A binder to this site on TubR, a DNA-binding transcriptional repressor from Bacillus, had to cover a chemically mixed surface. Helices and adjoining loops presented methionine, alanine and aromatic side chains among charged ones, so nonpolar patches had to be buried without leaving their polar neighbours short of partners. All structures and outcomes here were computed, and remain plausible predictions that no experiment has checked.

The target sequence: MNRDHFYTLNIAEIAERIGNDDCAYQVLMAFINENGEAQMLNKTAVAEMIQLSKPTVFATVNSFYCAGYIDETRVGRSKIYTLSDLGVEIVECFKQKAMEMRNL

The starting nanobody (VHH): QLQLQESGPGLVKPSETLSLTCTVSGGSIDSSVYLWSWIRQPPGKGLEWIGHILNGIFAYYNPSLENRVTISVDTSKNQFSLKLSSVTAADTAVYYCARATLLRIKPSDFDYRGQGTLVTVSS

Residues are numbered sequentially along each chain, without an antibody scheme. In the starting model, the binder's CDR1 reached target Asp22 and Tyr25, while all three CDRs met the target helix running from Phe94 to Met101. Each step was made on, and compared with, the working design, meaning the best variant up to that point.

Taken alone, swapping binder tyrosine 60 to arginine was predicted to weaken binding greatly. The CDR2 tyrosine had lain against target Lys95, Ala98 and Met99 and hydrogen-bonded to the Lys95 backbone. The variant could not be placed reliably, so repulsion between the arginine and that lysine was only a possible explanation.

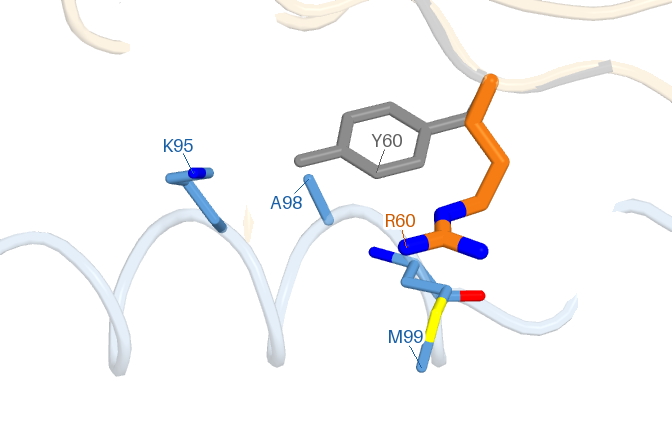
Tyrosine 60 (gray) to arginine (orange), overlaid on the earlier pose, with target Lys95, Ala98 and Met99 (blue). Throughout, dashed lines are the polar contacts of just the one model drawn; the text counts only contacts that most of the models share.

Once histidine 52 to tyrosine was introduced in CDR2, the nanobody became a far weaker binder in the model. The histidine had hydrogen-bonded to the backbone of target Ala98 and rested against Met101. No dependable complex emerged, perhaps because the longer ring could not fit so close to the target's main chain.

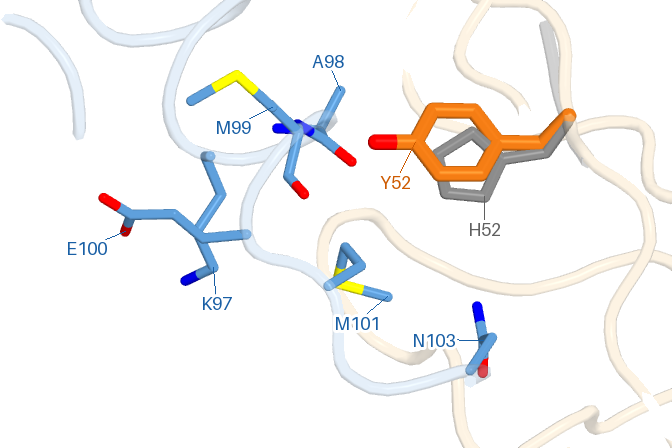
Histidine 52 to tyrosine, overlaid on the earlier pose, near target Ala98 and Met101.

The next step paired phenylalanine 58 to glutamine with serine 108 to leucine, and binding was expected to be far looser. Binder Phe58 had nestled among target Ile32, Gly36 and Lys95, whereas Ser108 in CDR3 only grazed Asn103. Losing the aromatic surface seemed the likelier cause, but the swaps were not separated and the variant's placement was uncertain.

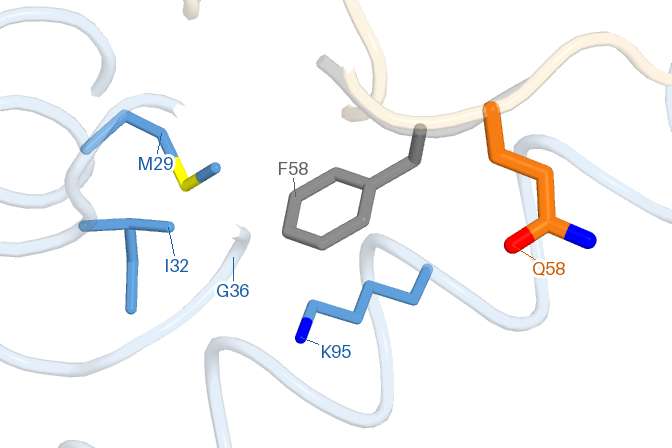
Phenylalanine 58 to glutamine, with target Met29, Ile32, Gly36 and Lys95.

The variant combining aspartate 30 to serine with valine 33 to alanine showed greatly improved predicted binding and became the working design. In CDR1, Asp30 had made no lasting contact, while Ser30 brushed target Gln26. Ala33 kept the valine's contact with target Tyr25 and also reached Gly19. A smaller side chain may have let the loop settle closer to the helix, and shedding a negative charge may have helped near target Asp22. Neither swap could be credited alone.

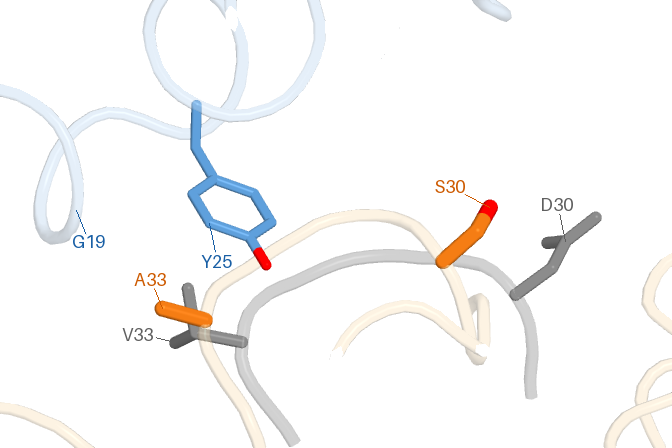
Valine 33 to alanine and aspartate 30 to serine, with target Gly19 and Tyr25.

Taken together, leucine 54 to tyrosine and serine 108 to arginine gave a variant predicted to bind far less tightly. Binder Leu54 had covered target Phe94 and Ala98, and Ser108 by then lay against Leu104. The tyrosine may have crowded a snug nonpolar patch, or the arginine may have been poorly suited to a leucine neighbour. Without a trustworthy structure, the cause stayed open.

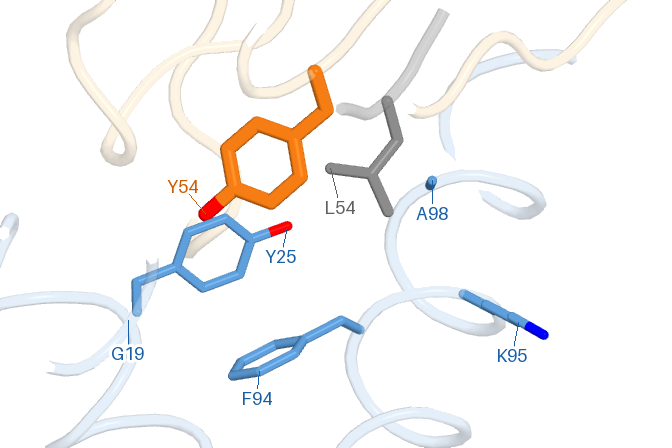
Leucine 54 to tyrosine, with target Tyr25, Phe94 and Ala98.

With histidine 52 to asparagine and asparagine 55 to valine in place, modelled binding became much weaker. Both original CDR2 residues had made hydrogen bonds, His52 to the backbone of target Ala98 and Asn55 to Tyr25. The variant found no convincing position. Valine has no side-chain group for such a bond, and asparagine may have been too short to replace histidine.

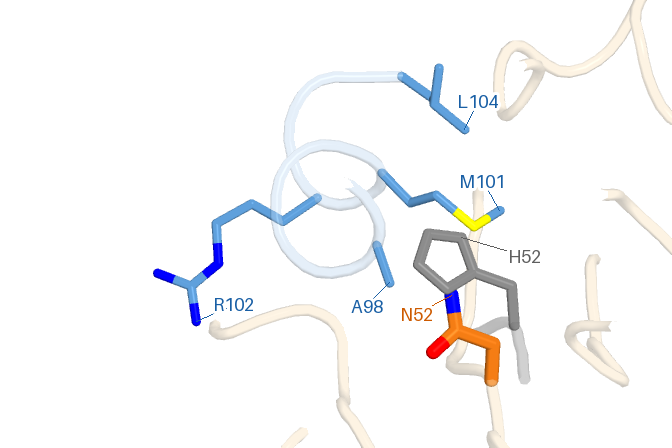
Histidine 52 to asparagine, with target Ala98, Met101, Arg102 and Leu104.

For phenylalanine 58 to glutamate with arginine 104 to histidine, the prediction was far looser binding. Binder Arg104 had no consistent partner, so suspicion fell on placing a carboxylate where Phe58 had met target Ile32, Gly36 and Lys95. The complex was too uncertain to confirm this, but any attraction to the lysine evidently did not rescue the pair.

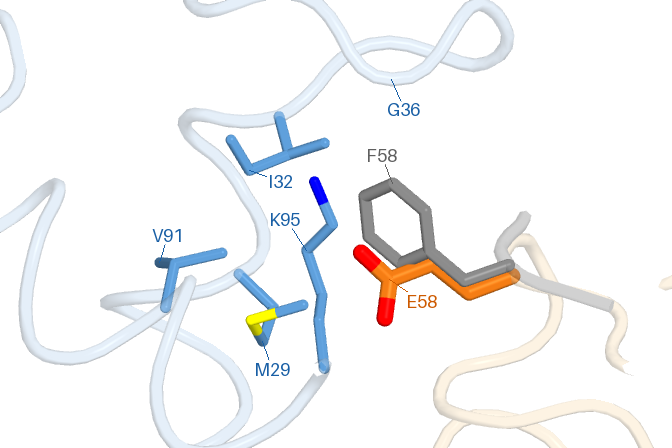
Phenylalanine 58 to glutamate, overlaid on the earlier pose, with target Ile32, Gly36 and Lys95.

The serine 30 to threonine variant showed essentially unchanged computed binding, and serine stayed. Threonine kept a faint contact with target Gln26 and added one with Tyr25, while binder Ile57 lost touch with target Glu34. This peripheral position appeared to accept either small hydroxyl side chain.

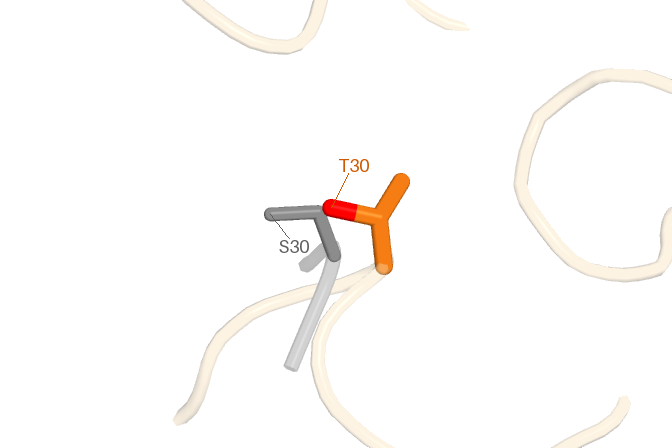
Serine 30 to threonine, with no target residue near enough to draw.

On its own, serine 32 to glycine was predicted to tighten binding, and it was carried forward. The serine's hydrogen bond to target Asp22 gave way to light contact with Asp22 and Tyr25. Binder Ser31 gained a backbone hydrogen bond to target Gln26, although Asn55 lost its bond to Tyr25 in this model. Glycine's conformational freedom may have let CDR1 lie more comfortably along the helix.

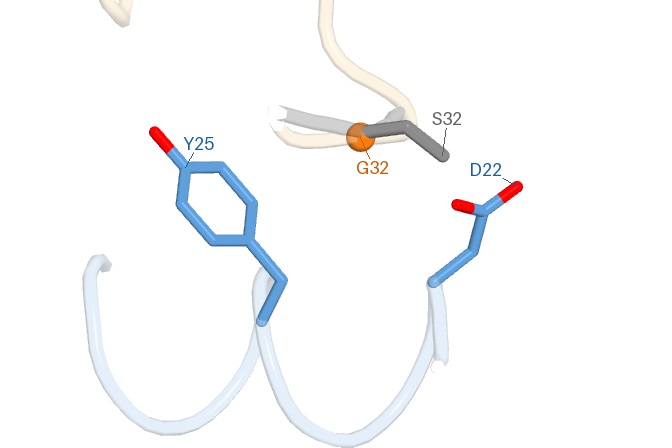
Serine 32 to glycine, with target Asp22 and Tyr25.

Once isoleucine 105 to glycine was introduced, the nanobody became a tighter binder in the model, and this swap also joined the working design. Either residue merely skimmed target Met101, so direct contact did not explain the gain. Elsewhere, binder His52 picked up target Arg102, and framework Asn62 and Pro63 met Leu104. Removing a branched side chain from CDR3 may have helped that target loop settle against the binder.

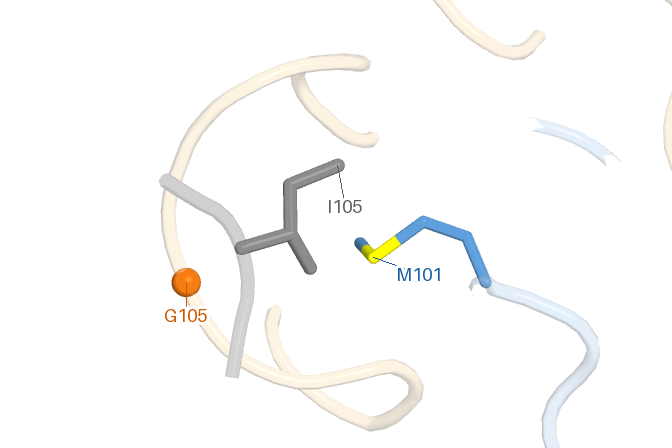
Isoleucine 105 to glycine, beside target Met101.

Glycine 32 to arginine came with tyrosine 60 to threonine, and the expected binding was far looser. Binder Arg32 formed a salt bridge with target Asp22 and a hydrogen bond to the Asn20 backbone. Thr60, however, kept only target Arg102, giving up Lys95, Ala98 and Met99. Other contacts shifted too, with binder Ala33 gaining a backbone bond to target Gly19 and Ser31 losing its bond to Gln26. The new polar contacts apparently did not repay the losses, though either swap could have been responsible.

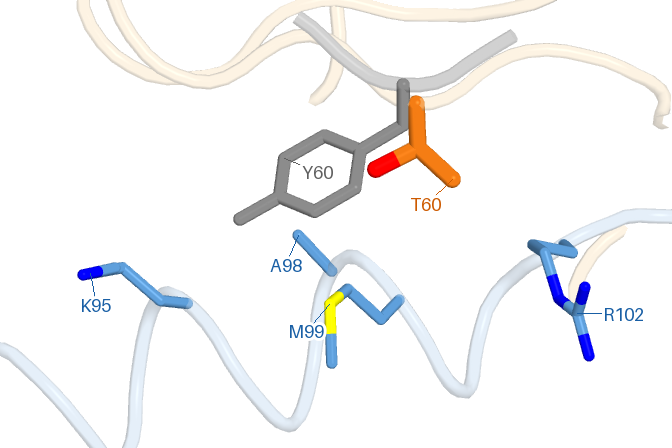
Tyrosine 60 to threonine, with target Lys95, Ala98, Met99 and Arg102.

The histidine 52 to isoleucine variant showed sharply reduced predicted binding. Isoleucine lay against target Ala98 and Met101 but could not make the backbone hydrogen bond, and it no longer reached Arg102. Binder Asn62 and Pro63 also let go of target Leu104. Alongside the tyrosine and asparagine variants, this suggested that the position needed a hydrogen-bonding group with histidine's particular reach and shape.

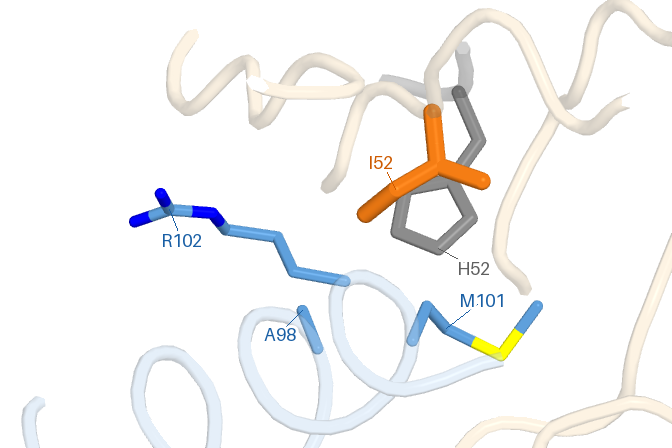
Histidine 52 to isoleucine, with target Ala98, Met101 and Arg102.

By itself, leucine 35 to tyrosine was computed to make binding far weaker. The CDR1 leucine had spanned target Ala98 and Met101, whereas tyrosine retained only Ala98. Binder His52 and Tyr60 both lost target Arg102. The rigid, bulkier ring probably disturbed the fit of the surrounding residues.

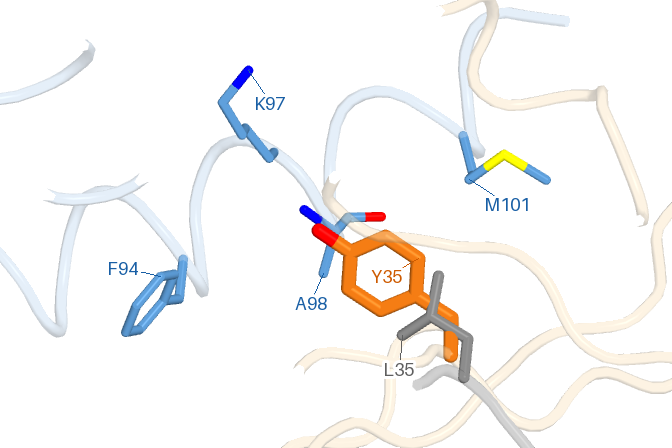
Leucine 35 to tyrosine, with target Phe94, Lys97, Ala98 and Met101.

When asparagine 55 to valine was introduced alone, modelled binding became weaker. In the working design, Asn55 was again hydrogen-bonded to target Tyr25 and leaned on Met29. Valine managed only a glancing contact with Tyr25, so the amide's polarity and reach both seemed useful. The penalty was smaller than when His52 had been replaced as well, although that was in an earlier design.

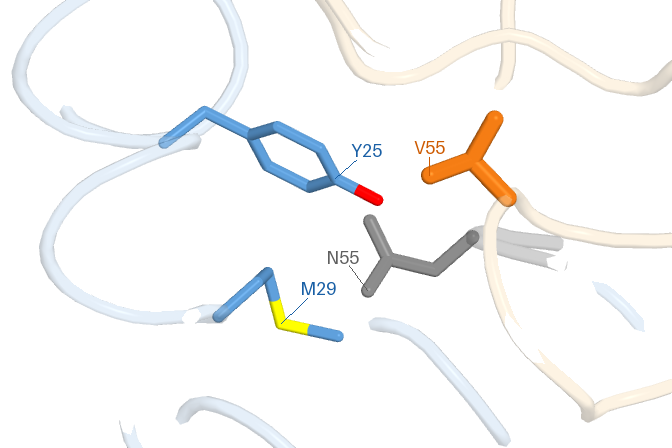
Asparagine 55 to valine, with target Tyr25 and Met29.

For leucine 35 to phenylalanine with proline 107 to methionine, the forecast was much looser binding. Binder Phe35 kept target Ala98 and Met101 and added Lys97, but Leu54 lost Ala98. In CDR3, Met107 held only target Met101, where proline had also touched Arg102 and Asn103. Aromatic crowding at position 35 would agree with the tyrosine result, though losing proline's constraint on the loop was equally plausible.

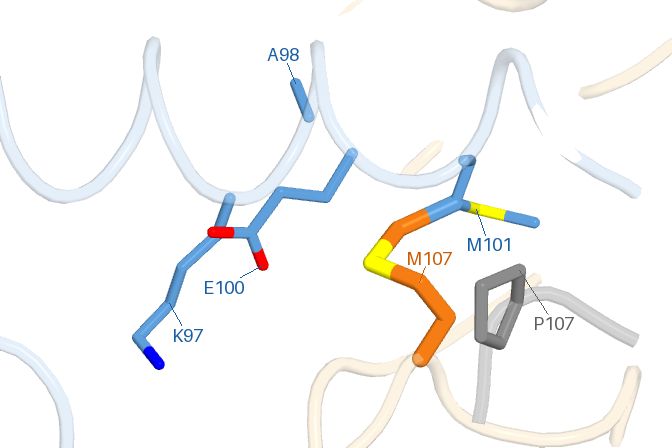
Proline 107 to methionine, with the old binder overlaid on the new pose, near target Lys97, Ala98, Glu100 and Met101.

The tyrosine 60 to asparagine variant showed about the same predicted binding, and tyrosine was retained. Asparagine touched target Met99 and Arg102 but gave up Ala98 and the hydrogen bond to the Lys95 backbone. Neither the ring nor that bond therefore seemed essential in this design. The earlier losses more likely reflected something specific to arginine or threonine here or, in threonine's case, the accompanying Arg32.

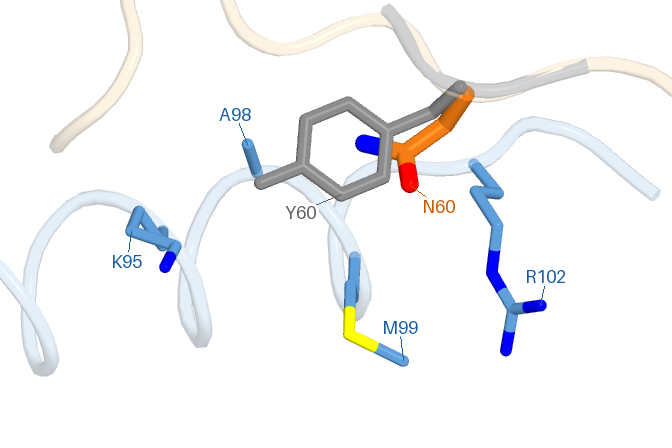
Tyrosine 60 to asparagine, with target Lys95, Ala98, Met99 and Arg102.

Taken alone, the alanine 33 to leucine variant was expected to bind far less tightly. Leucine kept target Gly19 and Tyr25 and extended to Phe94, yet the backbone bond from binder Ser31 to target Gln26 disappeared. The extra bulk probably propped CDR1 away from the helix, a reading consistent with the gain in the step that replaced valine with alanine.

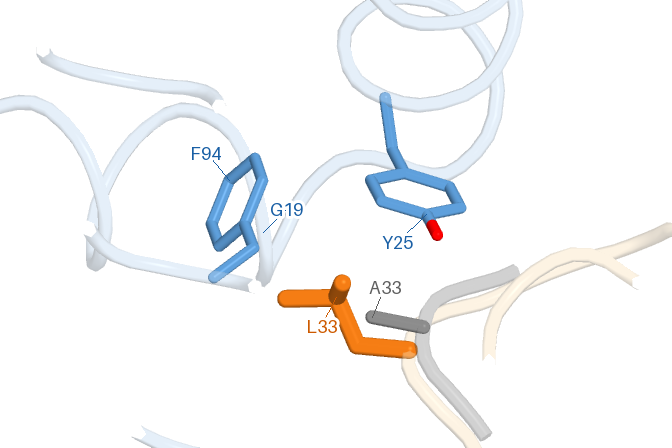
Alanine 33 to leucine, with target Gly19, Tyr25 and Phe94.

With serine 31 to arginine, modelled binding became neither tighter nor weaker, and the swap was left out. The binder's arginine lay against target Asp22 without forming a salt bridge, and the backbone bond to Gln26 was lost. The two changes may have roughly cancelled.

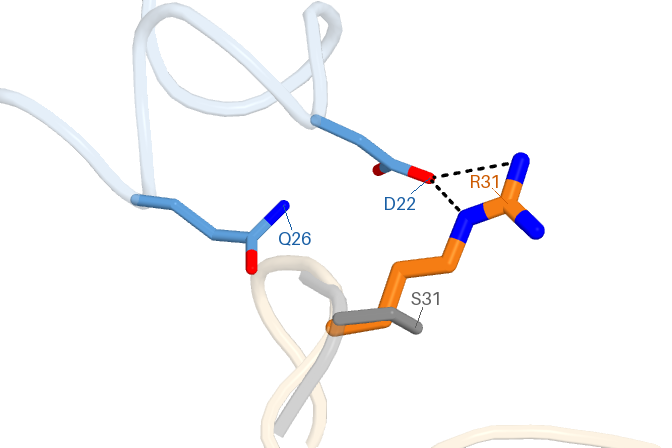
Serine 31 to arginine, with target Asp22 and Gln26.

Arginine 104 to glutamine gave predicted binding much like that of the working design, and was not adopted. Both residues brushed target Met101, and glutamine also just reached Asn20. The positive charge at this CDR3 position appeared to contribute little.

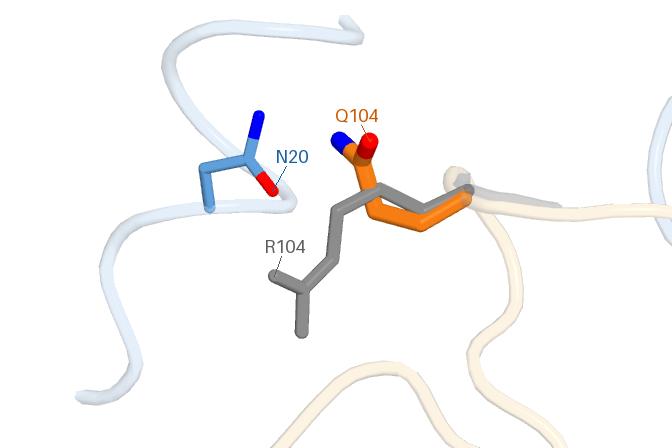
Arginine 104 to glutamine, near target Asn20.

The best design of the series carried aspartate 30 to serine, serine 32 to glycine, valine 33 to alanine and isoleucine 105 to glycine. Its predicted binding was far better than that of the starting nanobody, and its interface was modelled with confidence.

Its sequence: QLQLQESGPGLVKPSETLSLTCTVSGGSISSGAYLWSWIRQPPGKGLEWIGHILNGIFAYYNPSLENRVTISVDTSKNQFSLKLSSVTAADTAVYYCARATLLRGKPSDFDYRGQGTLVTVSS

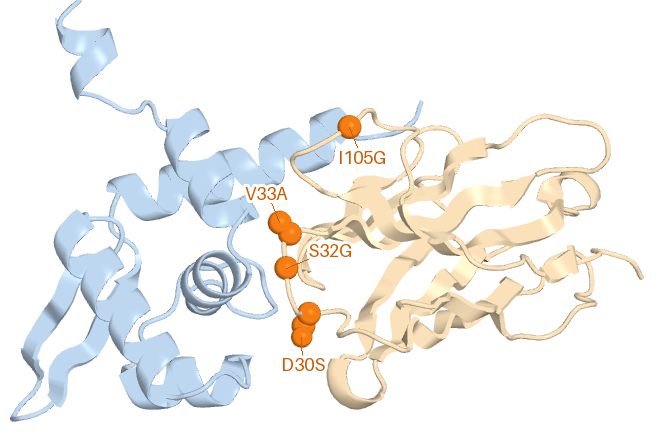
The final complex, with TubR in pale blue, the nanobody in pale orange and side chains differing from the start as orange spheres.

Overall, the predictions favored a close nonpolar fit around target Phe94, Ala98 and Met101, supplied by binder Leu35, Leu54 and Leu102, with His52 hydrogen-bonded to the Ala98 backbone. They favored asparagine at binder position 55 beside target Tyr25 and, on the evidence of paired swaps only, phenylalanine at 58 and proline at 107. Framework Trp49, Asn62 and Pro63 met the target loop ending at Leu104, but like Leu102 they were never varied. Binder positions 30, 31 and 104 each tolerated the polar alternative tried alone, and position 60 accepted tyrosine or asparagine.

The models disfavored every replacement of binder His52, along with tyrosine at 35, leucine at 33, valine at 55 and arginine at 60. Paired swaps also argued for caution with an aromatic ring at 54, polar residues at 58 and arginine at 32. Where the binder's loops approached the target helices, the predictions favored small residues, with alanine at 33 and glycine at 32 and 105.